# Fitting a helical minibinder to a UPF0122 protein

The site considered here mixes two kinds of chemistry. Its helices expose leucines, isoleucines and aromatic rings, which tend to favor burial, alongside charged and polar groups that must either stay in water or find partners. A binder has to cover the former without stranding the latter.

The target was the UPF0122 protein HLPCO_000091 from the Terrabacteria group, possibly a single domain of it. The structures and outcomes below are a structural model's predictions, plausible but unconfirmed by measurement.

Target sequence: MPDLLEKTLEINLLIDFYGNLLTNKQVNYVEQYYFDNLSLSEIAESFNVSRNAIYDNVTRTVKQLYKYENKLSLVKKYKIRTRIINQLREQYKYQKEIDDLLLELERIDLK

Starting binder: HPISIAEYKLEKLKEKANEKNERVVKILRIVLSILRSELSSNDDIDGEEELKEIIESLEELLDEN

In silico complex, binder last:
Amino acid sequence: MPDLLEKTLEINLLIDFYGNLLTNKQVNYVEQYYFDNLSLSEIAESFNVSRNAIYDNVTRTVKQLYKYENKLSLVKKYKIRTRIINQLREQYKYQKEIDDLLLELERIDLK
Amino acid sequence: HPISIAEYKLEKLKEKANEKNERVVKILRIVLSILRSELSSNDDIDGEEELKEIIESLEELLDEN
């Protein structure tokens, strides 16, 4: 389903920007559930906890990620900036002055 | 009232994001200046509508910062 893929991509961006605000356990559970496609039961068995504990942790973690995004909008700003960079590359490829500026922008975004 | 570890980390993330944003804004203003100069310099620009769209997107982004 396209909705699951879109959700997974959005969760990945949220973790990229806000993962440092989460515990390692929170990151591990969300990554195993959304990126590794493990069932709640599989994750629960791997960590020797109940399935409901995994579900509750993942649900709270996702809500917390969205609360951070509501406060800081880092994912929103990244998406807008990326769209503009892509448009400039398509319209002005091989224009050195703009290419150099876009390369500098990408170096800033890497960290 | 003391700041929790989570609030401290969020504040530091905000500070880093603001510093990065200032660098990004400087570069984007230069890009915007170049594009505005191209739009105003003549009337035979290929892709004039796409150029206007990019300029509008940049203006919106920079005004929100």

The 65-residue binder met the target with two helices. Each step mutated the working design, meaning the best one so far, and was compared with it. Mutated residues always belong to the binder.

## 1. Leu10 to Val

Changing Leu10 to Val, early in the first helix, was predicted to be harmless, and the working design kept its leucine. Leu10 had rested on target Tyr68 and Leu72. The shorter valine held on to Tyr68 but exchanged Leu72 for Leu21, apparently an even trade of hydrophobic neighbors.

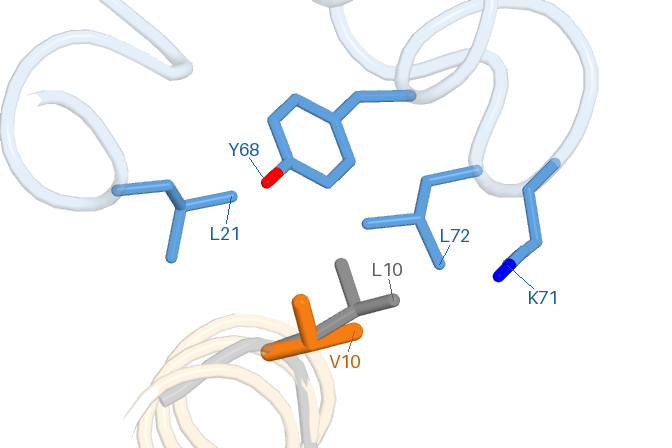
Leu10 to Val near target Leu21, Tyr68, Lys71 and Leu72, with the old side chain gray, the new one orange and target residues blue. These views use one predicted model apiece and draw its polar contacts as dashes; some don't hold up in repeat predictions, and the text doesn't count them.

## 2. Ala17 to Gly, Leu28 to Arg, Ile54 to Lys and Leu61 to Val

The variant combining Ala17 to Gly, Leu28 to Arg, Ile54 to Lys and Leu61 to Val was far inferior by the score and was dropped. The model could not place it reliably.

In the first helix, Ala17 had grazed target Leu74 and Leu28 had leaned on Leu105. In the second, Ile54 had covered target Gln87, Leu88 and Gln91, and Leu61 had met Ile80. Putting charges against leucines was probably costly, and glycine can weaken a helix, but no single mutation could be blamed.

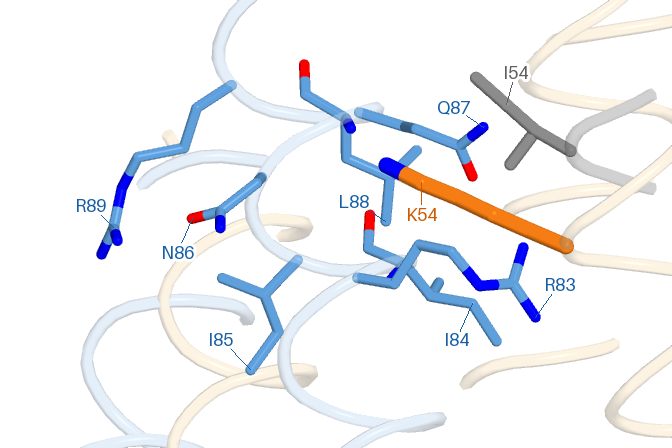
Ile54 to Lys, laid onto the earlier design's pose, near target Ile84, Gln87 and Leu88.

## 3. Leu61 to Tyr

Leu61 to Tyr outperformed the working design in silico and was carried forward. From the end of the second helix, leucine had reached only target Ile80. Tyrosine kept that contact, lay against Lys77 and Arg81, and hydrogen-bonded to Arg81. Binder Asn65 also gained packing and a hydrogen bond with target Lys77.

Lysine and arginine have long nonpolar stems and polar tips. A ring bearing a hydroxyl can suit both features, which may explain the gain.

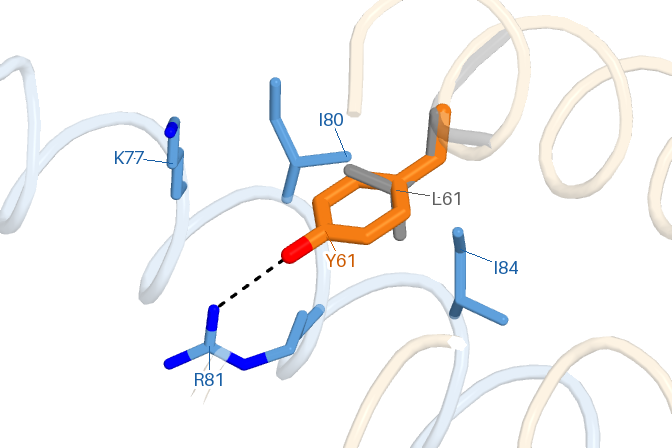
Leu61 to Tyr beside target Lys77, Ile80, Arg81 and Ile84.

## 4. Leu35 to Ile

With Leu35 changed to Ile, the predicted effect was neutral, so leucine stayed. This first-helix residue had spanned target Leu88 and Tyr92. Isoleucine, which branches closer to the backbone, retained only Tyr92, while binder Leu51 picked up target Gln91. The loss and gain may have offset each other.

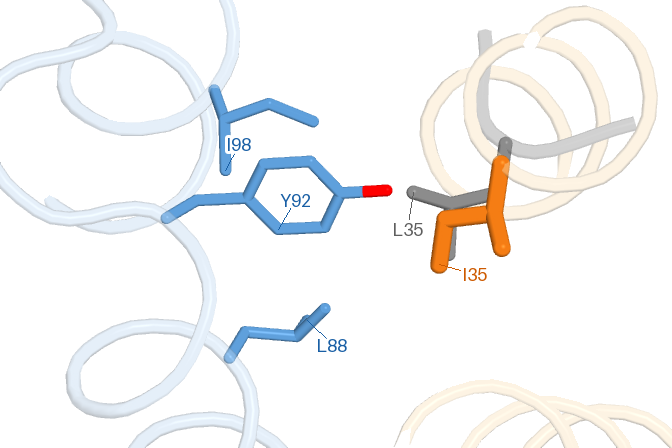
Leu35 to Ile near target Leu88, Tyr92 and Ile98.

## 5. Glu38 to Val

Glu38 to Val left the design level by the score and was not kept. At this late position in the first helix, neither side chain touched the target consistently, so valine seemingly had nothing to bury itself against.

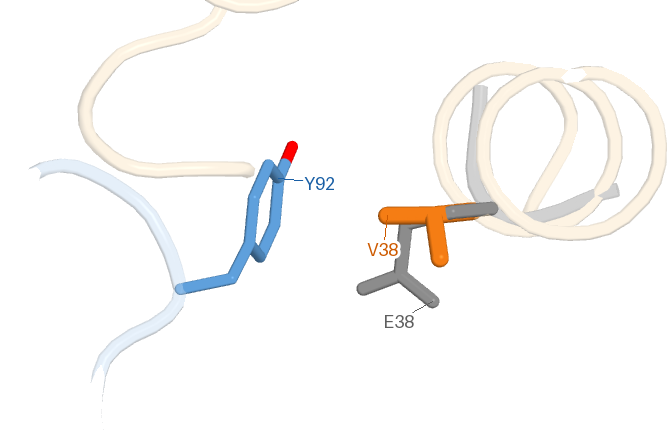
Glu38 to Val with target Tyr92.

## 6. Lys20 to Gly, Val24 to Glu, Val31 to Phe and Glu50 to Tyr

Together, Lys20 to Gly, Val24 to Glu, Val31 to Phe and Glu50 to Tyr were predicted to be very harmful, and the variant was discarded. It had no dependable binding pose.

Along the first helix, Lys20 had touched target Ile108 and hydrogen-bonded to the Lys111 backbone, Val24 had met Arg81 and Leu105, and Val31 had sat against Leu88 and Leu101. Glu50, in the second helix, had touched target Gln91. A partly buried carboxylate at 24, a crowded ring at 31 and a flexible glycine at 20 were all plausible causes.

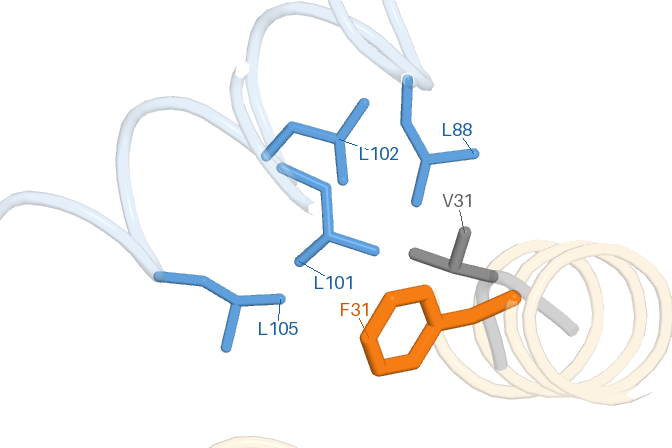
Val31 to Phe among target Leu88, Leu101, Leu102 and Leu105.

## 7. Val24 to Ile

The predicted effect of Val24 to Ile was positive, and this variant became the working design. Isoleucine preserved valine's contacts with target Arg81 and Leu105 and also reached Ile108. Elsewhere, binder Lys20 settled against target Lys111, while binder Leu13 lost target Leu72. One extra carbon probably filled this mostly hydrophobic space more completely.

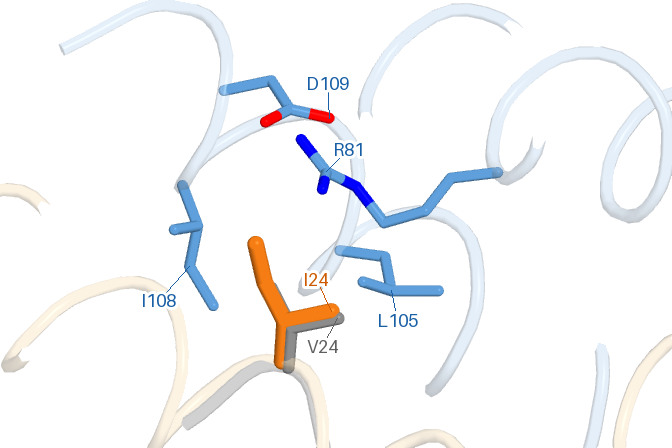
Val24 to Ile among target Arg81, Leu105, Ile108 and Asp109.

## 8. Ser41 to Lys

Ser41 to Lys performed about the same in silico and was set aside. The position lay in the loop between the binder's helices, and neither residue made lasting contact with the target. The added charge presumably stayed in water.

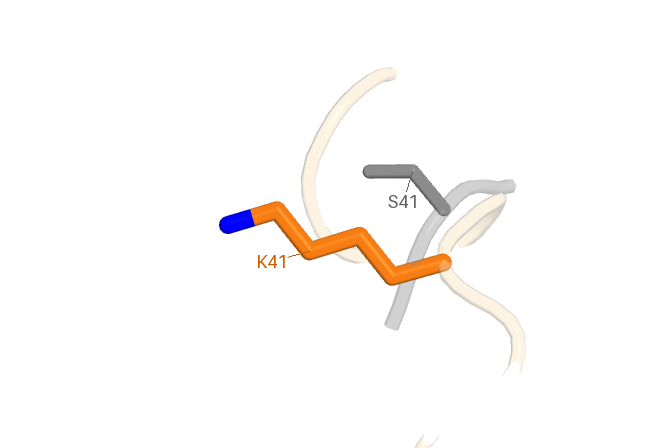
Ser41 to Lys, with no target residue close enough to draw.

## 9. Asn42 to Phe

Replacing Asn42 with Phe was predicted to be harmless, and the working design was unchanged. Like the asparagine before it, the ring found no steady target partner from this loop. Hydrophobic bulk is unlikely to help without a surface to cover.

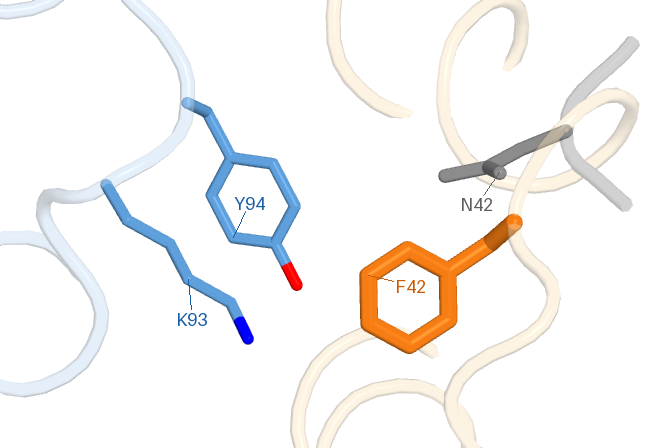
Asn42 to Phe near target Lys93 and Tyr94.

## 10. Leu58 to Ala

The Leu58 to Ala variant was inferior by the score, so leucine was retained. Leu58, in the second helix, had pressed on target Ile84, which alanine only brushed. Other contacts shifted too: binder Leu28 moved from target Leu105 to Ile84, binder Leu13 gained target Leu72 and Leu74, and binder Lys20 and Arg23 drew away from target Lys111.

Truncation may have left a gap that the binder rearranged to fill. Leucine may therefore have supported the binder's own packing as well as the interface.

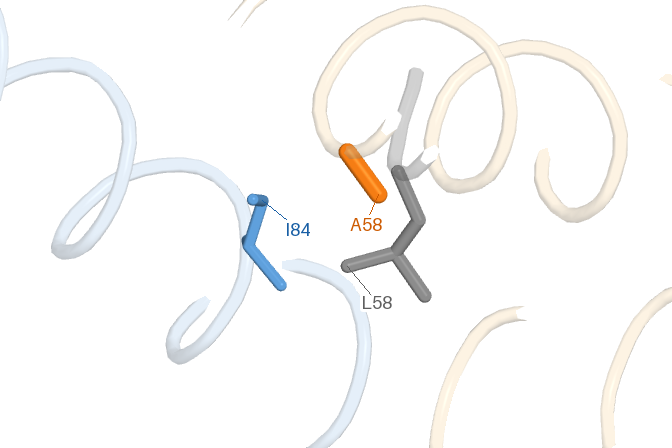
Leu58 to Ala beside target Ile84.

## 11. Lys20 to Arg, Ile27 to Val, Leu51 to Trp and Ile54 to Leu

A variant carrying Lys20 to Arg, Ile27 to Val, Leu51 to Trp and Ile54 to Leu underperformed in silico and was not adopted. Arg20 kept target Ile108 and reached Phe17, but lost lysine's packing and backbone hydrogen bond with Lys111 and approached the positive Arg81.

Val27 still met target Leu101, Glu104 and Leu105, and Trp51 still met Tyr92. Leu54 kept target Gln87 and Leu88 but lost Gln91. Charge repulsion or looser packing could have contributed, though neither was tested alone.

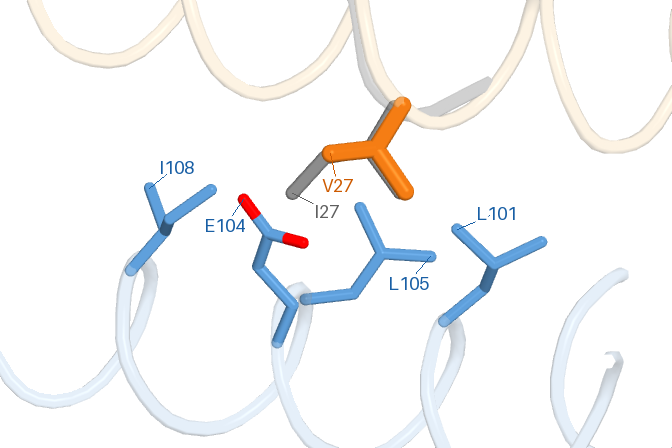
Ile27 to Val against target Leu101, Glu104, Leu105 and Ile108.

## 12. Lys9 to Val, Leu13 to Lys, Ala17 to Phe and Lys20 to Arg

For Lys9 to Val, Leu13 to Lys, Ala17 to Phe and Lys20 to Arg, all in the first helix, the combined predicted effect was negative, and none was kept. Position 9 remained marginal, and position 17 touched target Leu74 as before.

Leu13 had nestled against target Tyr18 and Leu21. Lysine gave up Tyr18 and hydrogen-bonded to target Asn20 and the backbone of target Phe17, while binder Leu10 lost target Leu21. Arg20 left target Lys111 for a salt bridge with Asp109 and a hydrogen bond to the Ile108 backbone, but again lay near Arg81. The new polar bonds may not have repaid lost hydrophobic burial and added repulsion.

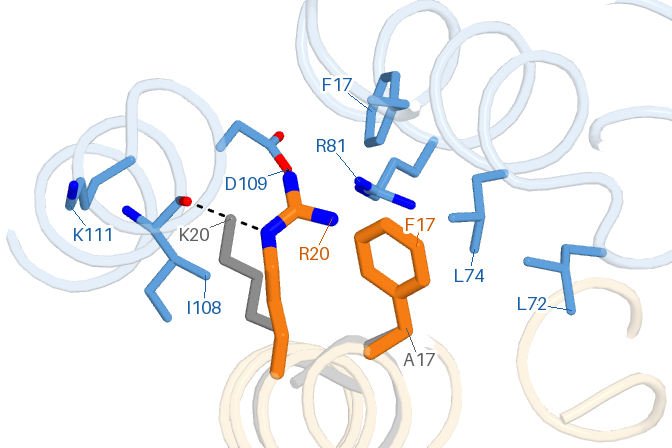
Lys20 to Arg and Ala17 to Phe, with target Phe17, Leu74, Arg81, Ile108, Asp109 and Lys111.

## 13. Lys20 to Glu

Reversing a charge with Lys20 to Glu had a neutral predicted effect, and lysine stayed. Glutamate still touched target Ile108 but lost both the packing and the hydrogen bond with Lys111. Binder Arg23 also moved away from that lysine, binder Lys9 bonded to the backbone of target Asn20, and binder Leu13 gained target Leu74. A positive charge at 20 thus appeared dispensable.

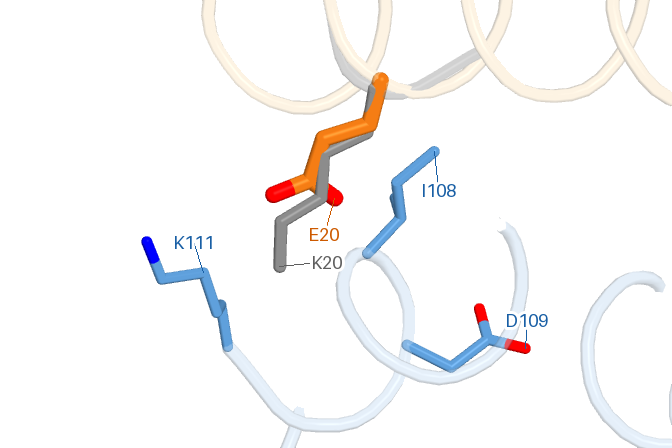
Lys20 to Glu near target Ile108, Asp109 and Lys111.

## 14. Arg23 to Glu

Arg23 to Glu was neither superior nor inferior by the score and was not carried forward. In the first helix, arginine had rested on target Ile108, close to the like charge of Lys111. Glutamate formed a salt bridge with Lys111 but left Ile108. Salt bridges exposed to water are often weak, and this one may merely have balanced the lost packing.

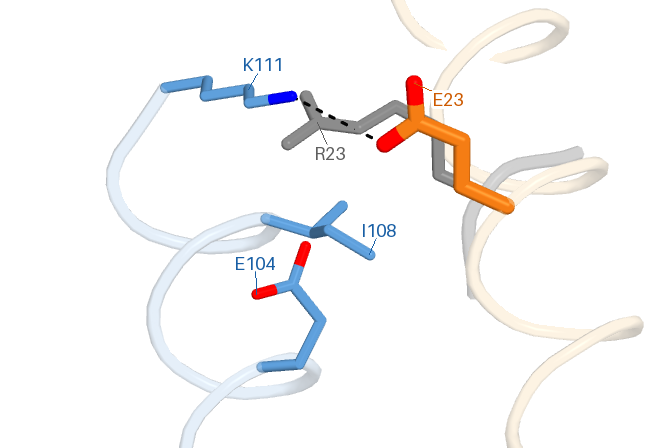
Arg23 to Glu near target Glu104, Ile108 and Lys111.

## 15. Leu13 to Met, Ile24 to Ala, Ile27 to Arg and Val31 to Asn

With Leu13 to Met, Ile24 to Ala, Ile27 to Arg and Val31 to Asn, the design underperformed severely in silico and was rejected. No trustworthy pose emerged.

Leu13 had touched target Tyr18 and Leu21, while Ile24, Ile27 and Val31 had formed a ridge over target Leu88, Leu101, Leu105 and Ile108. Shrinking one part of that ridge and making the rest polar probably removed much of the hydrophobic fit, although the individual costs remained unknown.

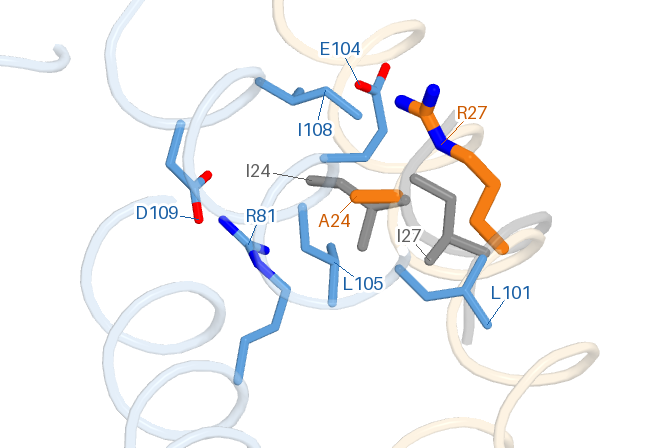
Ile27 to Arg and Ile24 to Ala, laid onto the earlier design's pose, near target Arg81, Leu101, Glu104, Leu105 and Ile108.

## 16. Glu38 to Tyr

Glu38 to Tyr was predicted to be harmless, and glutamate remained in the working design. It had only skimmed target Gln95, whereas tyrosine lay against Tyr92, Gln95 and Ile98 and hydrogen-bonded to Gln95. The contacts did not explain why this brought no gain.

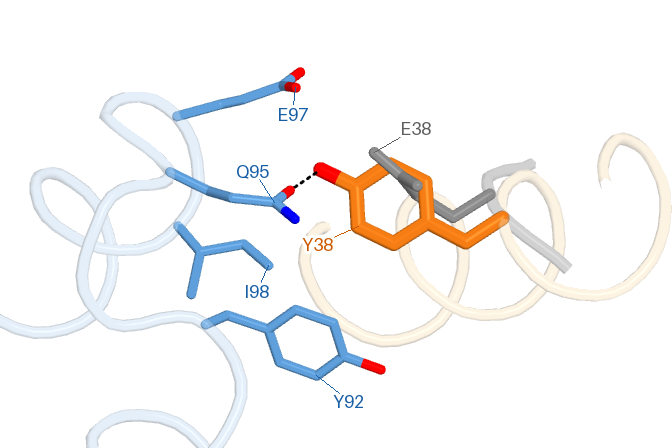
Glu38 to Tyr beside target Tyr92, Gln95, Glu97 and Ile98.

## 17. Leu10 to Phe, Ile24 to Leu, Ile34 to Ala and Glu38 to Asp

The combination of Leu10 to Phe, Ile24 to Leu, Ile34 to Ala and Glu38 to Asp was superior by the score and became the working design. Phe10 kept target Tyr68 and exchanged Leu21 for Lys71 and Leu72. Leu24 had the same partners as isoleucine. Ala34 largely withdrew from target Glu97 and Ile98, while Asp38 touched Tyr92 and hydrogen-bonded to it.

The backbone of binder Gly47 gained a hydrogen bond to target Gln91. Binder Lys20 left target Lys111 and bonded to the Asp109 backbone, and binder Leu58 lost target Ile84. The broader ring at 10 and the new hydrogen bonds may have helped, but credit belonged to the set as a whole.

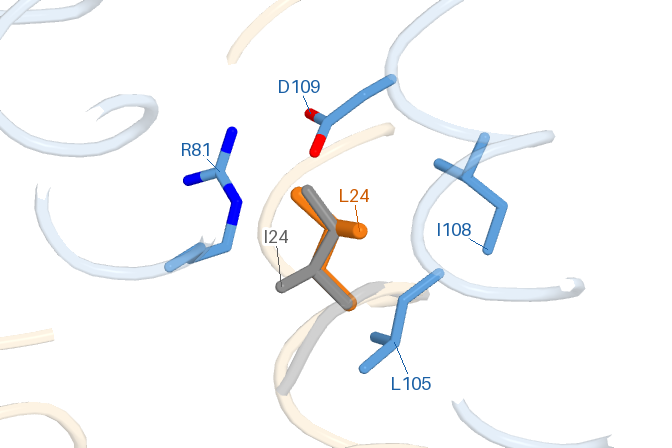
Ile24 to Leu among target Arg81, Leu105, Ile108 and Asp109.

## The final design

The design from step 17 was the best overall, far superior to the start by the score and with a confidently predicted interface. It differed from the start at Phe10, Leu24, Ala34, Asp38 and Tyr61.

Final binder: HPISIAEYKFEKLKEKANEKNERLVKILRIVLSALRSDLSSNDDIDGEEELKEIIESLEEYLDEN

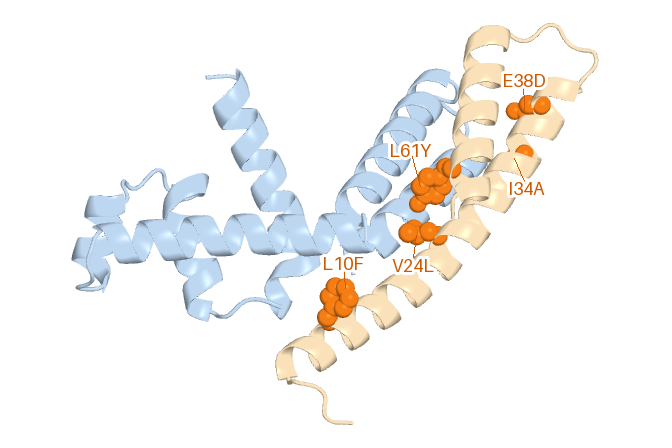
The final complex, with the target pale blue, the binder pale orange and side chains that differ from the start as orange spheres.

## What this target wants from a binder

The predictions favored an aliphatic ridge at binder positions 24, 27, 28 and 31 over target Leu101, Leu105 and Ile108, with isoleucine or leucine at 24. Hydrophobic residues at 10 and 13 covered target Tyr68, Leu72, Tyr18 and Leu21, while those at 35, 51 and 54 covered Leu88 and Tyr92. Leucine was preferred to alanine at 58, despite its lost target contact in the final model.

At the polar border, the predictions favored tyrosine at 61, against target Lys77, Ile80 and Arg81. Asp38 and the loop backbone supplied hydrogen bonds to target Tyr92 and Gln91, though their separate value was unknown. Charge reversal at 20 or 23 and the loop mutations at 41 and 42 made little predicted difference.

The model disfavored combinations that put charged or polar groups on the hydrophobic face, and both that placed arginine at 20 near target Arg81. Those warnings rest on grouped mutations, but they suggest preserving nonpolar packing before adding polar bonds.